Side-chain swaps in a minibinder designed against a Synergistales acylphosphatase

The starting design is a 93-residue minibinder that rests one helix, one strand and two loops against an acylphosphatase from Synergistales. All structures here are model-generated, and the effects on binding are predicted from them rather than measured.

Target sequence: MMPLKEAYVRVSGIVQGVGYRWQAIQKAESLGLKGWIRNRPDGDVDAILQGEETAVMDMIDWMRKGPPHAVVRNVSVQWSFPVNLFEDFRIRGY

Starting design: EEREKRAREYAEKFSRMSDAELMEELRKQPKIKVRDLGEGIILLTLPKVEILLYQDKDGRLIPLSEGFDVNDLRFALRMLAEEEEEEEEEEEQ

Structure prediction before any mutation:
């Protein structure tokens, strides 16, 4: 089993327009994670988190709270095998 | 407490800026590359993100990259200001 873990995370609630993605890149970088985060047209935010399992889990825990003005209603997590290796953690367009 | 107070001050500062003032502030940032592509089209390259913008004759900003809005520019400026202060504090220690 490779030590590198990957999760696809989808977050619903009041999560766009509140700085969620911007604080997420700061948090992900502090945890050494790679991947991306983006706003979805339906109002959700989704992300790929790639890195050490503990760091991915810590990031998911942060994502359940978000920044102060966010209201997170649901977080879904799908673990996967990393196929594409990411070099940094970036905000993406849709 | 002191960092939270400064963060609120940055948020207030950038929230009061017009779109034209925001664009001028973005051009001042050493970590942002601004490329004018003609016809009001501007490519912003920030750390960890690129945003394509259109600026009209009235100075209004319209993000052309799907999933972005003008508030993203305010958040980007706030994030850079906070990072600059953290870097200065680490160097002093």
């Amino acid at each position: 089993m490779m030590p590198l873990k990957e999760a696809y995370v989808r977050v619903s609630g009041i999560v766009q327009g509140v700085g969620y993605r911007w604080q997420a890149i700061q948090k992900a970088e502090s945890l050494g994670l790679k991947g991306w985060i983006r706003n979805r047209p339906d109002g959700d935010v989704d992300a790929i988190l790639q890195g050490e399992e503990t760091a991915v889990m810590d990031m998911i825990d942060w994502m359940r709270k978000g920044p102060p003005h966010a209201v997170v209603r649901n977080v879904s997590v799908q673990w996967s095998f990393p196929v594409n290796l990411f070099e940094d953690f970036r905000i993406r367009g849709y | 407490e002191e960092r939270e107070k400064r963060a609120r001050e940055y948020a207030e500062k950038f929230s009061r800026m017009s779109d034209a003032e925001l664009m001028e502030e973005l051009r001042k940032q050493p970590k942002i590359k601004v490329r004018d592509l003609g016809e009001g089209i501007i490519l912003l390259t920030l750390p960890k993100v690129e945003i394509l913008l259109y600026q009209d004759k009235d100075g209004r900003l319209i993000p052309l990259s799907e999933g972005f809005d003008v508030n993203d520019l305010r958040f980007a400026l706030r994030m850079l200001a906070e990072e600059e202060e953290e870097e200065e504090e680490e160097e002093e220690q």

The binder's third helix gathers Asp72, Phe75, Ala76 and Met79 around target Trp22. Asp72 hydrogen-bonds to that tryptophan and forms a salt bridge with target Arg21, Phe75 covers the target loop from Gly17 to Gly19, and Met79 reaches target Ile25 and Gln26. Val49, on the binder's third strand, lies against target Trp22 and Ile91. The adjoining loop residue, Lys48, leans on target Ile25, forms salt bridges with Glu29 and Asp88, and shares a backbone hydrogen bond with Ile91. In the other binder loop, the backbone of Glu66 hydrogen-bonds to target Tyr94 and that of Gly67 to target Arg21 and Asn39, while Phe68 rests on target Ile91, Arg92 and Gly93.

The predicted effect of Val49Ala + Glu66Gly on binding is favorable, and this variant becomes the running best. Alanine only grazes target Trp22, Arg90 and Ile91, while glycine keeps the backbone bond to target Tyr94. Elsewhere, binder Pro47 gains a backbone hydrogen bond to target Arg90, and binder Met79 loses its contact with target Ile25. A smaller residue at 49 may let the neighboring loop settle closer, although the two swaps are not separated here.

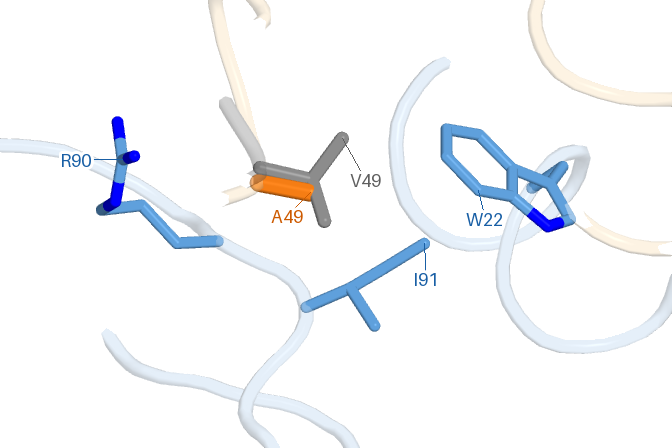
Val49Ala beside target Trp22, Arg90 and Ile91, with the old side chain in gray, the new one in orange and target residues in blue. Each close-up shows one of several predicted models, with close polar atoms joined by dashes; the discussion ignores those that don't recur across predictions.

Predicted binding to the target, given Glu1Ser + Arg78Gln + Glu85Ala, rises, and all three swaps are carried forward. Position 1 is at the binder's amino terminus and the others are in its third helix. None has a steady target contact before or after, so the contacts do not explain the gain.

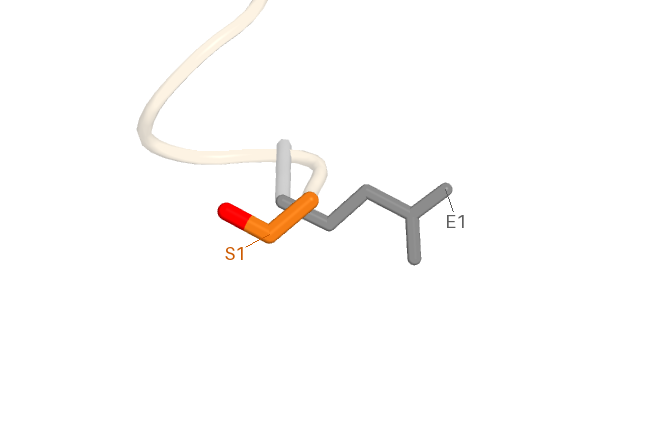
Glu1Ser, with no target residue close enough to be drawn.

All told, the Gly67Asn + Asp72Ser variant is predicted to bind the target far more weakly, and it is set aside. It cannot be placed reliably on the target, so its new contacts are unknown. Serine lacks the charge that pairs Asp72 with target Arg21, and asparagine may distort the loop backbone that bonds to target Arg21 and Asn39. Either swap could be responsible.

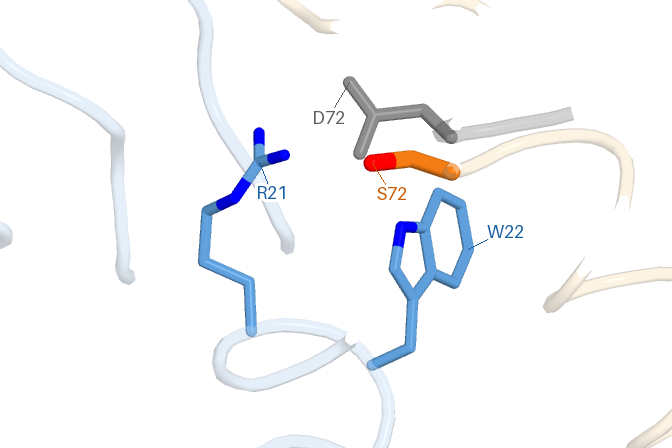
Asp72Ser, laid onto the earlier design's pose, with target Arg21 and Trp22.

With Lys48Ala + Ala49Ser, the binder is expected to bind much less tightly, and the running best stands. No dependable bound arrangement emerges. Alanine at 48 cannot form the salt bridges to target Glu29 and Asp88, while serine at 49 would bring a hydroxyl near the largely nonpolar target Trp22 and Ile91. Both are plausible costs.

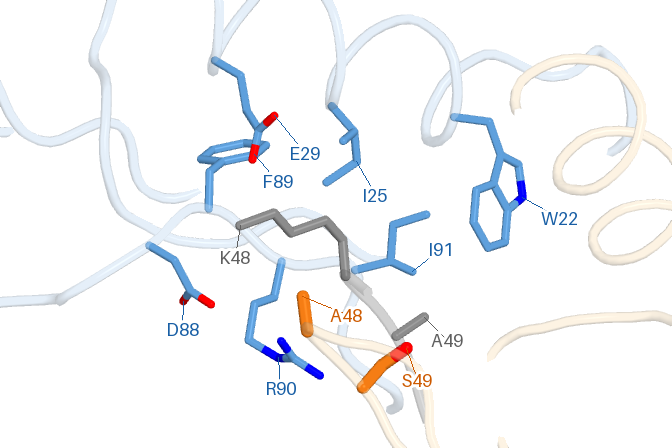
Lys48Ala + Ala49Ser, laid onto the earlier design's pose, with target Trp22, Ile25, Glu29, Asp88 and Ile91 among the residues drawn.

The model estimates that Leu46Asp greatly diminishes binding, so leucine stays. In the running best this residue, on the binder's second strand, lies against target Trp22; with aspartate, the binder's position becomes uncertain. A carboxylate is costly to remove from water and probably suits this nonpolar setting poorly.

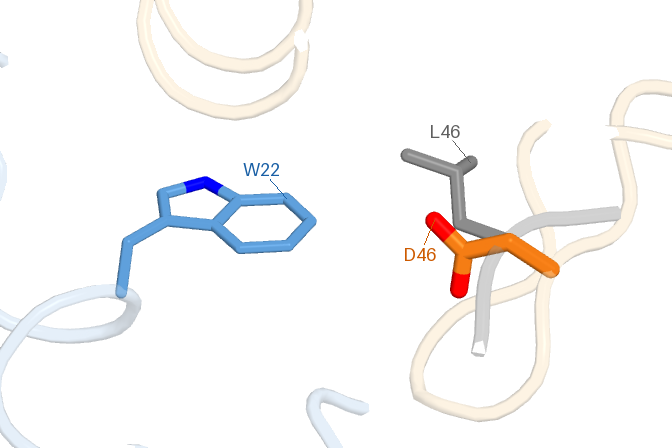
Leu46Asp next to target Trp22.

The predicted outcome for Leu46Val + Lys48Arg, compared with the running best, is a large loss, and neither swap is kept. Valine still touches target Trp22. Arginine retains the contact with target Ile25, the salt bridge to Glu29 and the backbone bond to Ile91, and it also lies along Glu29. However, the salt bridge to target Asp88 disappears, as does the bond from binder Pro47 to target Arg90. Positive charge alone may not preserve the loop's fit, though the shorter side chain at 46 could also contribute.

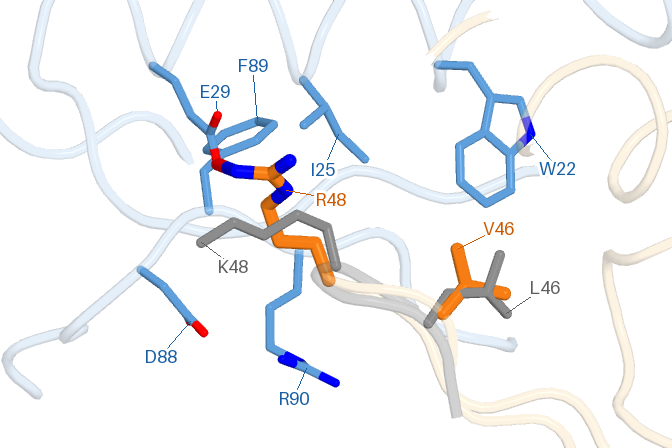
Leu46Val + Lys48Arg with target Trp22, Ile25, Glu29, Asp88, Phe89 and Arg90.

The computed effect of Ala49Ile on binding is strongly detrimental, and alanine is retained. Alanine sits just within reach of target Trp22, Arg90 and Ile91, whereas the isoleucine variant has no well-defined placement. Because the starting valine is accommodated, the likely reading is that space is limited and isoleucine, one carbon larger, exceeds it.

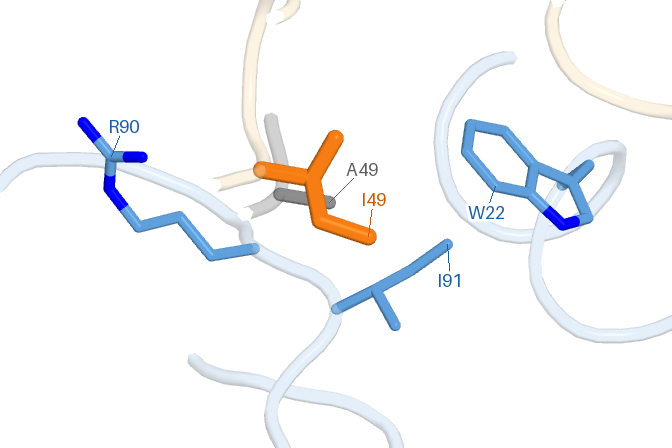
Ala49Ile beside target Trp22, Arg90 and Ile91.

Given Glu39Asn + Leu52Glu, modelled binding rises, making this the running best. Binder position 39 is in a loop and 52 is on the third strand. Neither engages the target steadily in either form, which leaves the improvement without an explanation in the contacts.

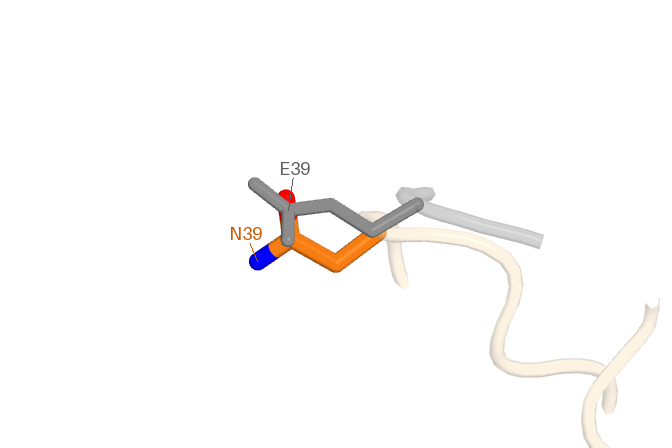
Glu39Asn on the binder, with no target residue near enough to show.

Overall, the Lys48Gly + Ala76Gly variant is predicted to bind more weakly and is not kept. Gly48 preserves the backbone bond to target Ile91 but gives up the salt bridges and the contact with target Ile25. In the third helix, Gly76 only brushes target Trp22, where alanine sat snugly. Binder Ala49 now packs against that tryptophan, but Pro47 loses its bond to target Arg90. Lost side-chain contacts and added flexibility may both count against the variant.

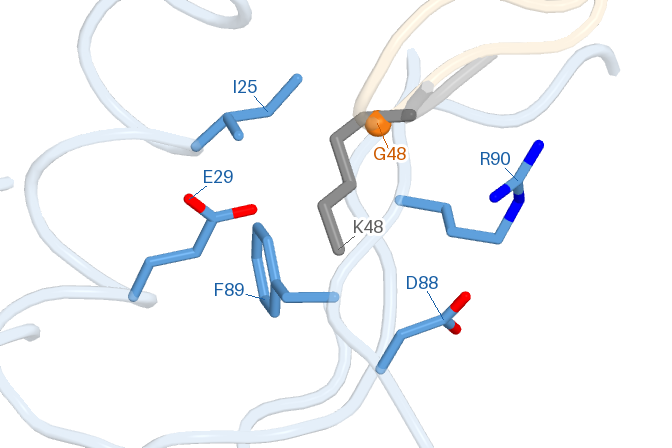
Lys48Gly with target Ile25, Glu29, Asp88, Phe89 and Arg90.

With Pro47Ser + Ala76Asp, the binder is expected to bind far less tightly, leaving the running best unchanged. The modelled complex is too uncertain for contacts to be read. Losing proline may loosen the loop that bonds to target Arg90, and aspartate would put a charge where a methyl group meets target Trp22.

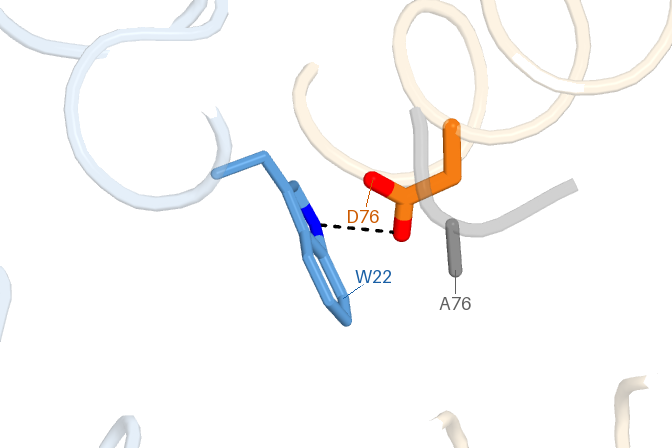
Ala76Asp next to target Trp22.

The model estimates that Lys48Arg + Asp72Lys sharply diminishes binding, and the pair is dropped. It finds no convincing way to seat this variant. Lysine at 72 would face target Arg21 with a like charge, plausibly turning attraction into repulsion. Arginine at 48 also appears in an earlier losing pair, so the charge reversal cannot be given all the blame.

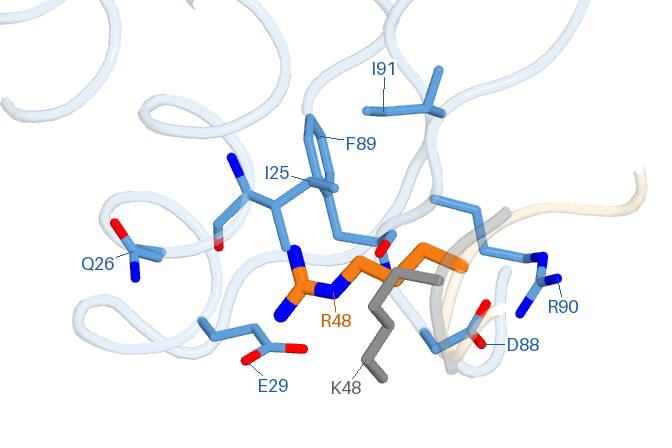
Lys48Arg, laid onto the earlier design's pose, with target residues including Ile25, Glu29, Asp88 and Ile91.

Against the running best, the computed outcome for Leu46Ser + Gly66Phe is a large loss, and both swaps are discarded. Beforehand, Leu46 lightly touches target Trp22 and Arg90, and Gly66 bonds to the backbone of target Tyr94; afterward, no reliable interface is found. Serine may remove hydrophobic support from the strand, or the phenyl ring may crowd the loop.

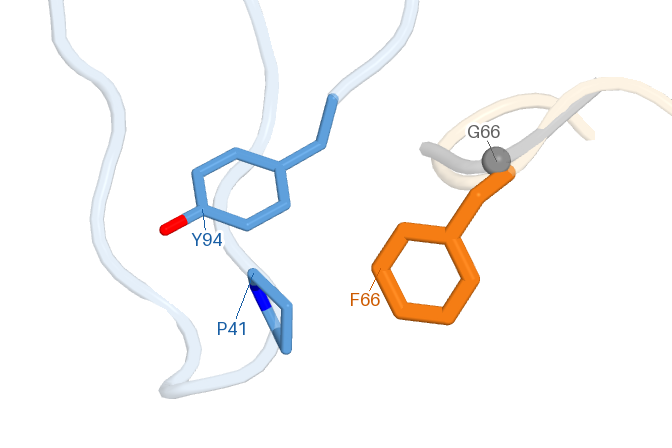
Gly66Phe near target Pro41 and Tyr94.

The predicted effect of Pro47Glu + Asp72Thr is strongly detrimental, so the running best holds. The binding arrangement is again unresolved. Threonine cannot replace the salt bridge to target Arg21, and glutamate lacks the ring that may hold the backbone at 47 ready for target Arg90. Their separate contributions are unknown.

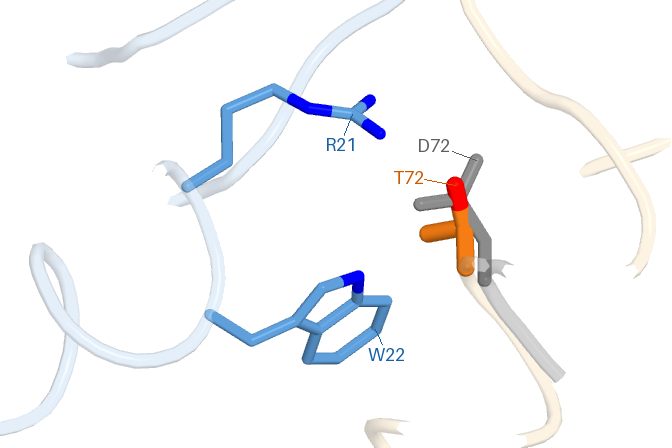
Asp72Thr, laid onto the earlier design's pose, with target Arg21 and Trp22.

Predicted binding, given Gly66Glu, rises, and this return to the starting residue is carried forward. Glutamate keeps the backbone bond to target Tyr94 and now also packs against that residue, while binder Phe68 gains contact with target Gly93. The added packing probably accounts for the gain. The result also suggests that the first variant owed its advantage to Val49Ala, although the surrounding sequence has since changed.

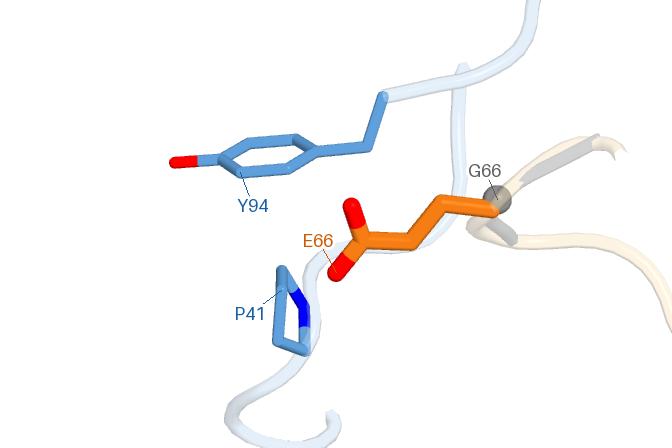
Gly66Glu near target Pro41 and Tyr94.

The Asp72Val variant is predicted to bind the target far more weakly, and aspartate stays. No trustworthy complex is obtained. Valine can provide neither the salt bridge to target Arg21 nor the hydrogen bond to target Trp22, and its branched side chain is less than ideal in a helix. As a lone swap, it is the most direct evidence that this position matters.

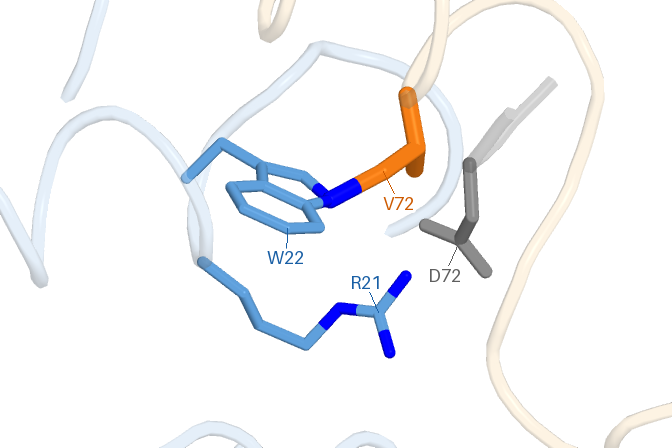
Asp72Val with target Arg21 and Trp22.

With Leu46Phe + Ser65Thr, the binder is expected to bind more tightly, and the variant becomes the running best. Position 46 trades its packing against target Trp22 for a glancing contact with target Arg90. Loop residue Thr65 just reaches target Gly93, where serine had no steady contact, and binder Ala49 now rests against target Trp22. A small repacking around the strand may be responsible, but neither swap can be credited alone.

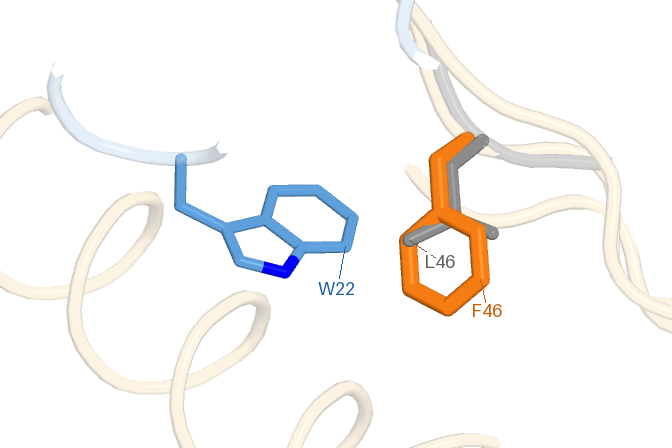
Leu46Phe shown with target Trp22.

The model estimates that Pro47Gln + Asp72Val greatly diminishes binding, and the running best is retained. The variant's position on the target cannot be established. It replaces the proline whose backbone bonds to target Arg90 and removes the carboxylate that engages target Arg21 and Trp22. Since Asp72Val alone already gives a large predicted loss, little can be concluded about glutamine at 47.

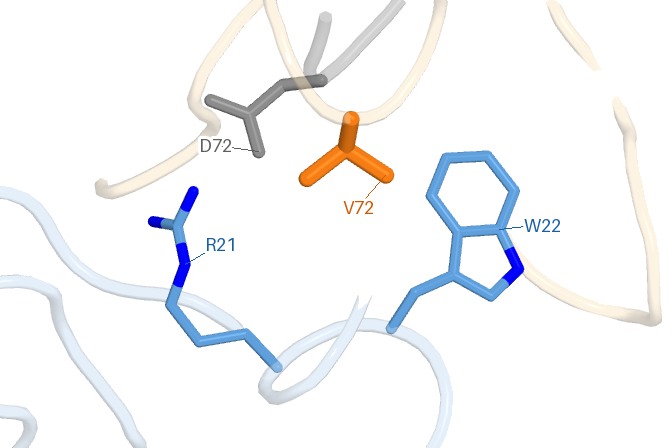
Asp72Val beside target Arg21 and Trp22.

The best design overall is the one reached with Leu46Phe + Ser65Thr. Relative to the start it carries Glu1Ser + Glu39Asn + Leu46Phe + Val49Ala + Leu52Glu + Ser65Thr + Arg78Gln + Glu85Ala. It is predicted to bind far better than the starting design, and its interface is modelled with confidence.

Final design: SEREKRAREYAEKFSRMSDAELMEELRKQPKIKVRDLGNGIILLTFPKAEIELYQDKDGRLIPLTEGFDVNDLRFALQMLAEEEAEEEEEEEQ

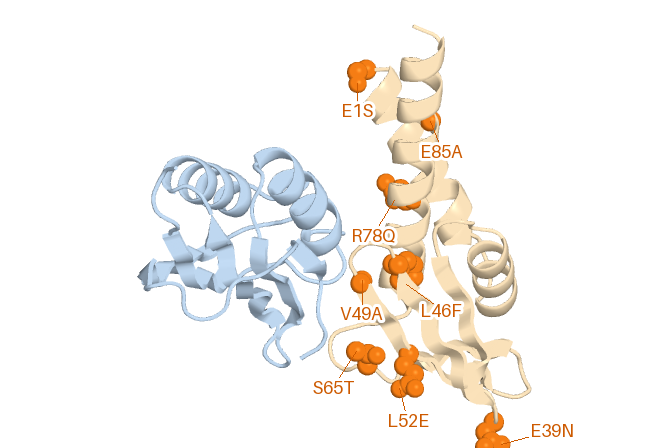
The whole final complex, with the target in pale blue, the binder in pale orange and the side chains that differ from the start as orange spheres.

The predictions favor a binder that surrounds target Trp22 with nonpolar groups and matches the charges nearby. Aspartate at binder position 72 serves both target Arg21 and Trp22, and lysine at 48 spans target Glu29 and Asp88. Every variant replacing either fares worse, although Lys48 is only ever changed alongside another residue. The predictions also favor a small side chain at 49, preferably alanine, and a large hydrophobic one, leucine or phenylalanine, at 46. Binder Phe68, Phe75 and Met79 supply further packing, but no alternatives to them are tested.

Along the target's carboxy-terminal stretch, the favored design makes backbone hydrogen bonds through Pro47, Lys48 and Glu66, with glutamate preferred to glycine at 66, while Gly67 bonds to target Arg21 and Asn39. The clearest things to avoid are aspartate at 46, isoleucine at 49 and loss of the carboxylate at 72. On the weaker evidence of paired swaps, the predictions also favor keeping Pro47, Gly67 and Ala76.